Tuning a minibinder against a Spirosoma response regulator receiver protein

The starting design is a 66-residue minibinder that lays two helices against a response regulator receiver protein from Spirosoma, or what may be a single domain of it. All structures here are predicted, and every verdict on binding is computed from their interfaces, not measured.

Target sequence: MRTQLNLTLPIQIPGYRHIQDAQSIRRLQGSGNYTLIYLRELDKPLLVSKSLIYFAEQLPDFIRVSKSSLINPTDIVKVIRWDARKMEIELSDGTTLPVARRRSAELLAVLQKQEDRRSLPQRGPAWTIQLAPSQLIRPYK

Starting binder: QKLSKDEFLRLGGEFFANRYRDGDLPLSLADARREFRSERDSFRAHVPDITDEDIERTFEAYFGAN

This is the structural model for those sequences.
């Protein structure tokens, strides 16, 4: 019997072969030749001697929000735009991470397509976009 | 968002010890030590304060128990 998931996506983590489910990962943080892997079930990350690119190639469903951060989209609970140049995401554990300016349009495009939203707030005072059923569409004056 | 020196060395030591036990590193302890030492410059790129003594102490902590 073949696996129903036939994931083609079991993650390969050197030194941690028992971890094969990509959905156990919240996010990955690159640092030179090393990657820190933050898991749902552990408070401390794993350190692996592979660059972030090695993992990014295995995790096409994860969202790259900066040069050094690759995020499981199921862990994103909010997108916070502070102004035209500053955007952050909030993760399920309350961690906030910056989104590189160059990647913010790509992030919003992916989220808008996945959420089937017709528009997202672009400018103005601080905006928060929930990735659950509720949405903030327009500010009041 | 940097790990402290001690945290980085602990996580690095665990990683390389796991690879050694999994057979991903040379099987002799002398070769494993040489491989671990070769990571010195990469470790220092992440935590500049890491000394040669830190490298040796970490190796002994994670590989020396057999």
């Amino acid at each position: 019997m073949r696996t129903q998931l036939n994931l083609t996506l079991p993650i390969q983590i050197p030194g941690y072969r028992h971890i094969q489910d990509a959905q156990s990962i919240r996010r990955l943080q690159g640092s030179g030749n090393y990657t820190l892997i933050y898991l749902r079930e552990l408070d401390k990350p794993l350190l692996v001697s592979k660059s972030l690119i090695y993992f990014a190639e295995q995790l096409p469903d994860f969202i790259r929000v900066s040069k050094s951060s690759l995020i499981n989209p199921t862990d994103i609970v909010k997108v916070i735009r502070w102004d035209a140049r500053k955007m952050e995401i909030e993760l399920s554990d309350g961690t906030t991470l910056p989104v590189a300016r160059r990647r913010s349009a790509e992030l919003l495009a992916v989220l808008q397509k996945q959420e089937d939203r017709r528009s997202l707030p672009q400018r103005g005072p601080a905006w928060t976009i929930q990735l659950a059923p509720s949405q903030l569409i327009r500010p009041y004056k | 968002q940097k790990l402290s020196k001690d945290e980085f060395l602990r996580l690095g030591g665990e990683f390389f010890a796991n690879r050694y036990r999994d057979g991903d590193l040379p099987l002799s302890l002398a070769d494993a030590r040489r491989e671990f030492r070769s990571e010195r410059d990469s470790f220092r790129a992440h935590v500049p304060d890491i000394t040669d003594e830190d490298i040796e102490r970490t190796f002994e902590a994670y590989f020396g128990a057999n």

The binder's first helix supplies a hydrophobic face. F8 rests on target Y34 and L47, L11 on target P45 and L47, and F15 on a patch formed by target P14, G15, L47, V48 and S49. Further along, N18 hydrogen-bonds to the backbone of target G15, and D22 forms a salt bridge with target R17. From the second helix, E39, S42 and H46 hydrogen-bond to target Y34, N33 and S31 respectively, while F43 leans on target Y34. This design is the current lead until a variant betters it.

Trial 1 makes the changes D22Q/S42R, and predicted binding is about the same. Q22 gives up the salt bridge to target R17 but bonds to the backbone of target G15, as N18 ceases to. The longer R42 trades a hydrogen bond with target N33 for one with target S49. These exchanges may simply balance, and neither change is kept.

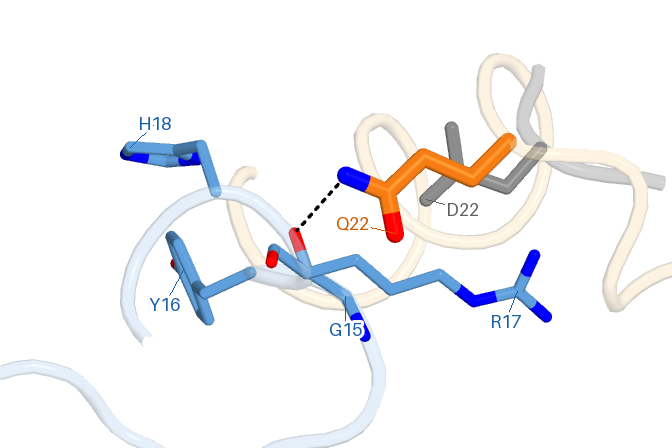
D22Q beside target G15, Y16, R17 and H18, with the old side chain gray, the new one orange and the target's residues blue. These views use one predicted model apiece and draw its polar contacts as dashes; only those that persist from model to model count as bonds in the text.

Trial 2 combines D22Q/E39D, and predicted binding is weaker. The variant cannot be placed reliably, so its contacts are unknown. Since Q22 was tolerated in trial 1, suspicion falls on D39, which keeps glutamate's charge but is one carbon shorter and may not reach the hydroxyl of target Y34.

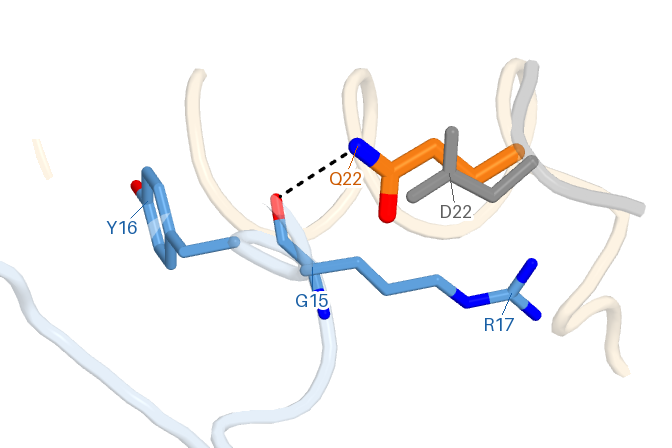
D22Q with target G15, Y16 and R17.

With D22Q/H46N in trial 3, predicted binding is much stronger. Q22 again takes over from N18 in bonding to the backbone of target G15. H46 had a hydrogen bond to target S31, whereas N46 engages both that residue's side chain and its backbone. A compact amide, able to donate and accept hydrogen bonds, plausibly suits this strand well, although neither change is tested alone. Both are carried forward. In this new lead, binder E14 forms a salt bridge with target K44, and binder D24 forms one with target R17.

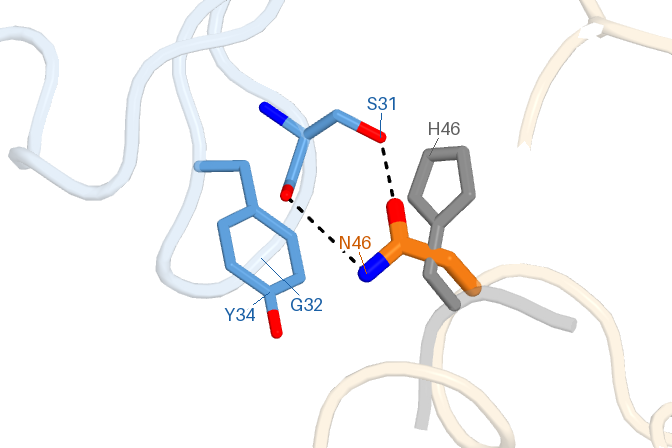
H46N with target S31, G32 and Y34.

Trial 4 introduces D24G/E39P, which leaves predicted binding much weaker and the binder's position uncertain. Glycine cannot make the salt bridge from the binder's loop to target R17. Proline cannot hydrogen-bond to target Y34 as E39 does, and it may also distort the second helix.

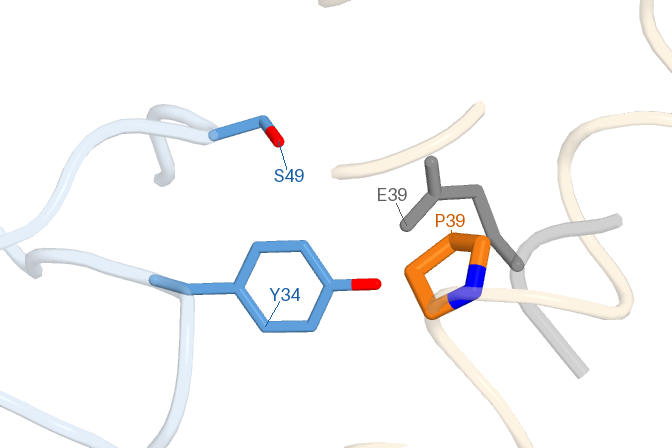
E39P near target Y34 and S49, with the variant laid onto the earlier design's pose.

In trial 5, E14D/D24Q makes predicted binding much weaker. The shorter D14 loses the salt bridge to target K44 and only grazes target Y16. Q24 replaces the salt bridge to target R17 with an uncharged contact and a hydrogen bond to the backbone of target G15, while F15 slips off that glycine. Both ion pairs go at once, so their costs cannot be separated here.

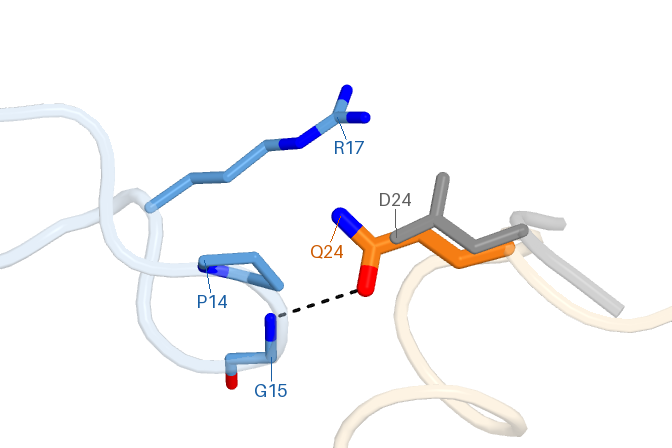
D24Q with target P14, G15 and R17.

Trial 6 tests F15G/Q22R, and predicted binding falls far below that of the current lead. No dependable pose emerges. Glycine removes the ring that covers the patch from target P14 to S49, and it favors helices poorly. R22 also puts a positive charge where it could be repelled by target R17.

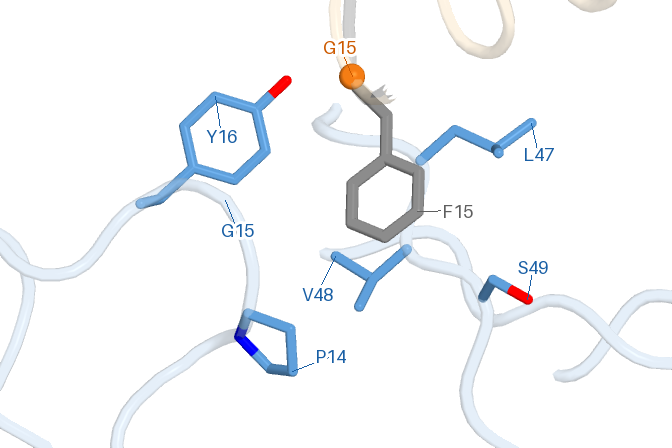
F15G with target P14, G15, Y16, L47, V48 and S49, the variant laid onto the earlier design's pose.

For F8V/E14M, in trial 7, predicted binding is much weaker, and the docking is unresolved. Valine is probably too short to span target Y34 and L47 as F8 does, and methionine has no charge to offer target K44. Either loss could contribute.

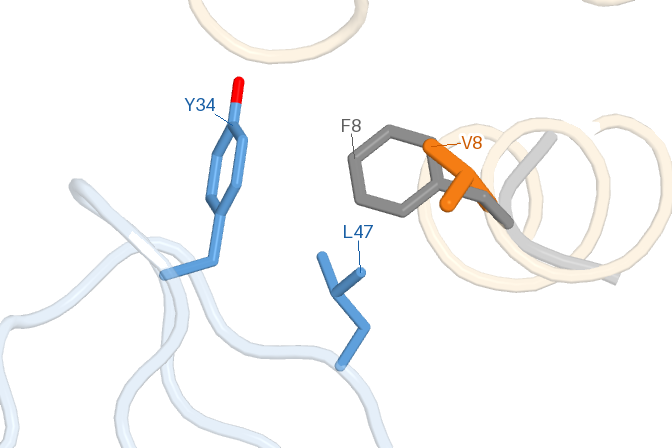
F8V with target Y34 and L47, the variant laid onto the earlier design's pose.

Trial 8 brings F15H/N46S, and predicted binding is weaker. H15 occupies much of the same patch and adds hydrogen bonds to target S49 and the backbone of target P14, L47 and S49. S46, however, only brushes target S31, losing the bonds made by N46. The new polar contacts evidently do not compensate, perhaps in part because histidine must shed water to sit on a largely nonpolar surface.

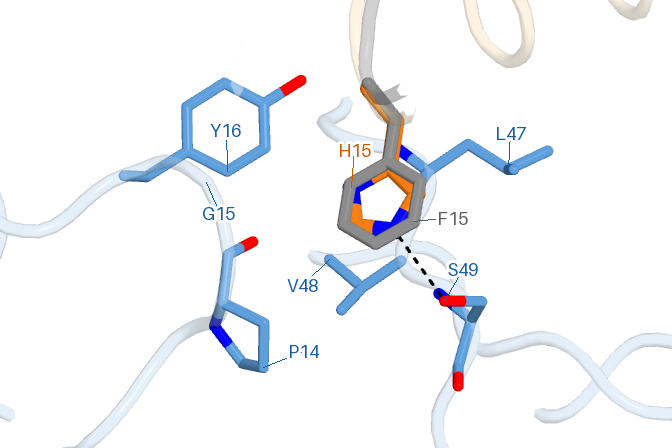
F15H with target P14, G15, Y16, L47, V48 and S49.

The pair Q22Y/D24N in trial 9 gives weaker predicted binding. The bulky Y22 finds no lasting contact, forfeiting the glutamine's bond to the backbone of target G15. The neutral N24 barely reaches target R17. Together they appear to loosen the binder's hold on this target loop.

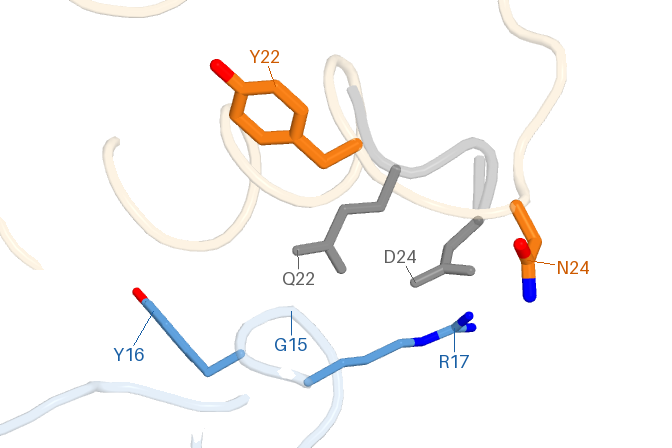
Q22Y and D24N with target G15, Y16 and R17.

Trial 10 pairs F8M/D24N, and predicted binding is essentially unchanged. M8 lies against target Y34 and L47 just as phenylalanine did, and binder F16 now meets target Y34 too, so a long, flexible hydrophobic side chain seems adequate. N24 again loses the salt bridge to target R17. That this loss can be absorbed points toward Q22Y in trial 9 and E14D in trial 5 as the more costly changes. The current lead stands.

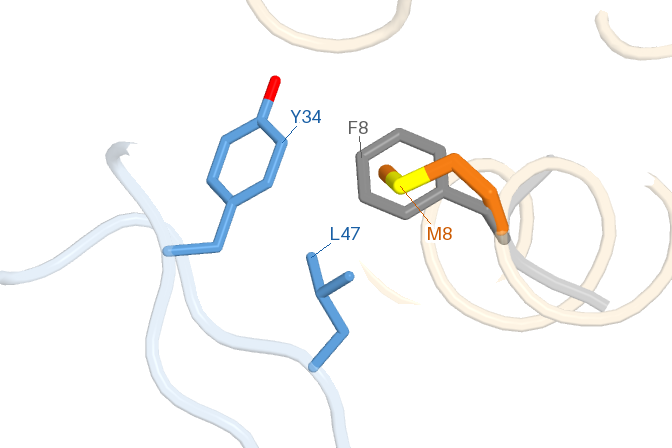
F8M with target Y34 and L47.

In trial 11, G12A/D24E makes predicted binding stronger. A12, like the glycine before it, has only a glancing contact with target L47, but alanine may steady the first helix. E24 exchanges the salt bridge for a hydrogen bond to the backbone of target G15 while resting against target R17. Q24 made the same contacts in trial 5, so they do not guarantee a gain, and the credit cannot be divided. Both changes enter the current lead, in which Q22 still touches target G15 but no longer hydrogen-bonds to it.

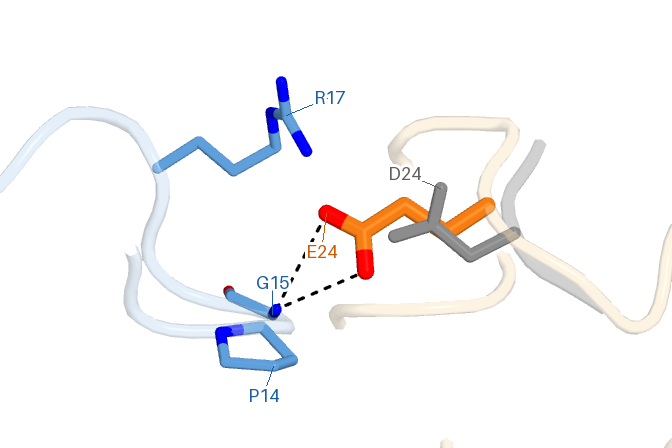
D24E with target P14, G15 and R17.

Trial 12 applies Q22M/E39L, and predicted binding is much weaker. M22 preserves the contact with target G15. L39 cannot hydrogen-bond to target Y34 and scarcely meets it, and elsewhere the salt bridge between E14 and target K44 disappears. These polar losses are the likelier explanation.

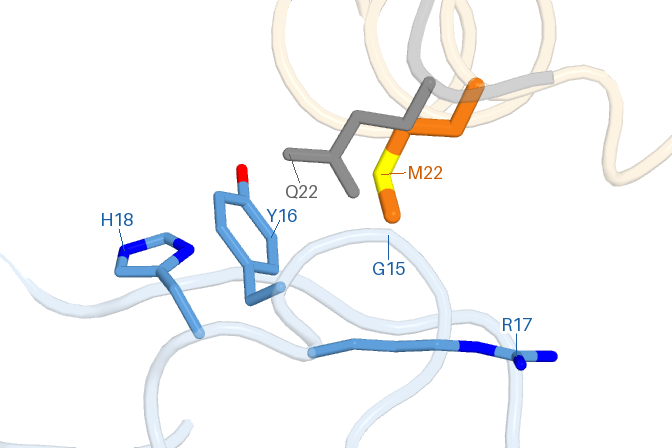
Q22M with target G15, Y16, R17 and H18.

With R10E/F43M in trial 13, predicted binding stays about level. Reversing the charge turns an unfavorable approach to target K44 into a salt bridge, and L11 gains contact with that lysine. Meanwhile M43 loses most of the phenylalanine's contact with target Y34. A gain may be cancelling a loss, or both may matter little. Neither change is retained.

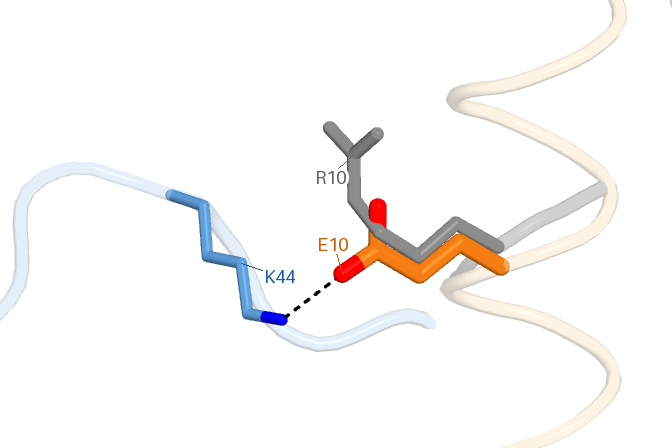
R10E with target K44.

Trial 14 makes E14V/E39P, for which predicted binding is much weaker. V14 loses the salt bridge to target K44, and F15 withdraws from target G15. P39 still touches target Y34 but cannot hydrogen-bond to it. As in trial 12, the setback accompanies the loss of both glutamates' polar interactions.

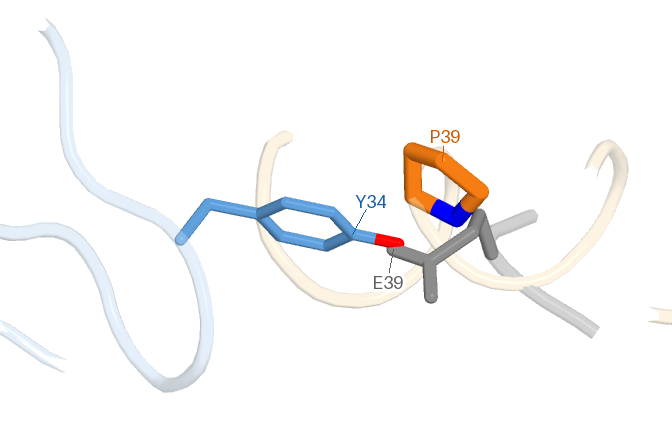
E39P beside target Y34, with the old binder laid onto the new pose.

In trial 15, F15L/S42Q gives much weaker predicted binding. Q42 keeps the serine's hydrogen bond to target N33 and its contact with target Y34. L15 reaches only target V48 and S49, leaving target P14, G15 and L47 behind. This suggests that position 15 needs the breadth of a ring as well as hydrophobicity.

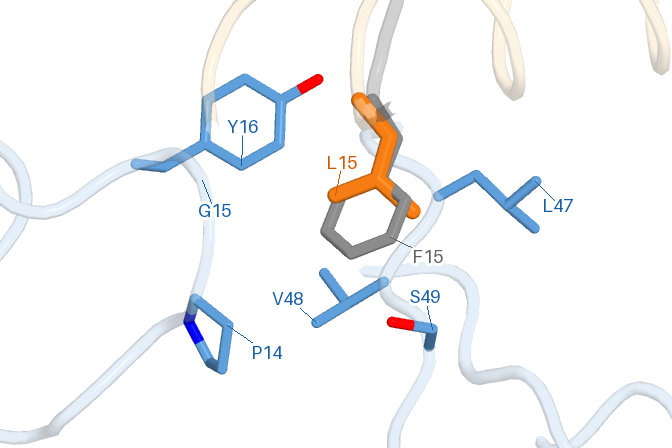
F15L with target P14, G15, Y16, L47, V48 and S49.

Trial 16 introduces A12R/E39R, and predicted binding is much weaker. R12 reaches across target Y34 and L47, bonding to the backbone of the latter and to target S49, but R39 loses its hold on target Y34 altogether. L3 also leaves target L36, F15 leaves target L47, and S42 loses its bond to target N33. The large arginines seem to gain contacts at the expense of the existing fit.

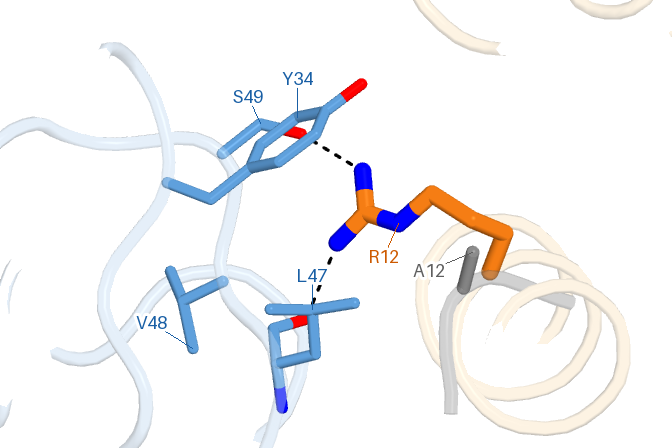
A12R with target Y34, L47, V48 and S49.

The best design overall comes from trial 11. It carries G12A/D22Q/D24E/H46N, its interface is modelled with confidence, and its predicted binding is much stronger than that of the starting design.

Final binder: QKLSKDEFLRLAGEFFANRYRQGELPLSLADARREFRSERDSFRANVPDITDEDIERTFEAYFGAN

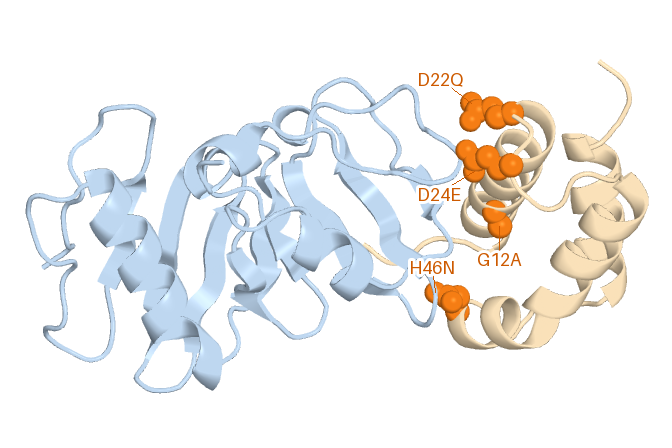
The final complex, with the target pale blue, the binder pale orange and the side chains that differ from the start as orange spheres.

For this target, the predictions favor a hydrophobic face over target Y34, L47 and the P14 loop, built from phenylalanine at binder position 15, leucine at 11 and a large nonpolar residue, phenylalanine or methionine, at 8. Around it they favor polar side chains of the right reach: glutamate at 14 for target K44, glutamate at 39 for target Y34, and asparagine at 46 for target S31. Glutamine at 22 and glutamate at 24 suit the target loop bearing G15 and R17, and alanine suits position 12, while positions 10, 42 and 43 appear more forgiving.

Since the changes came in pairs, each preference is an inference. The predictions argue against shrinking the side chains at 8 or 15, putting tyrosine at 22 or arginine at 12, and replacing either E14 or E39, even with aspartate. New hydrogen bonds are not expected to help when they come at the cost of these interactions.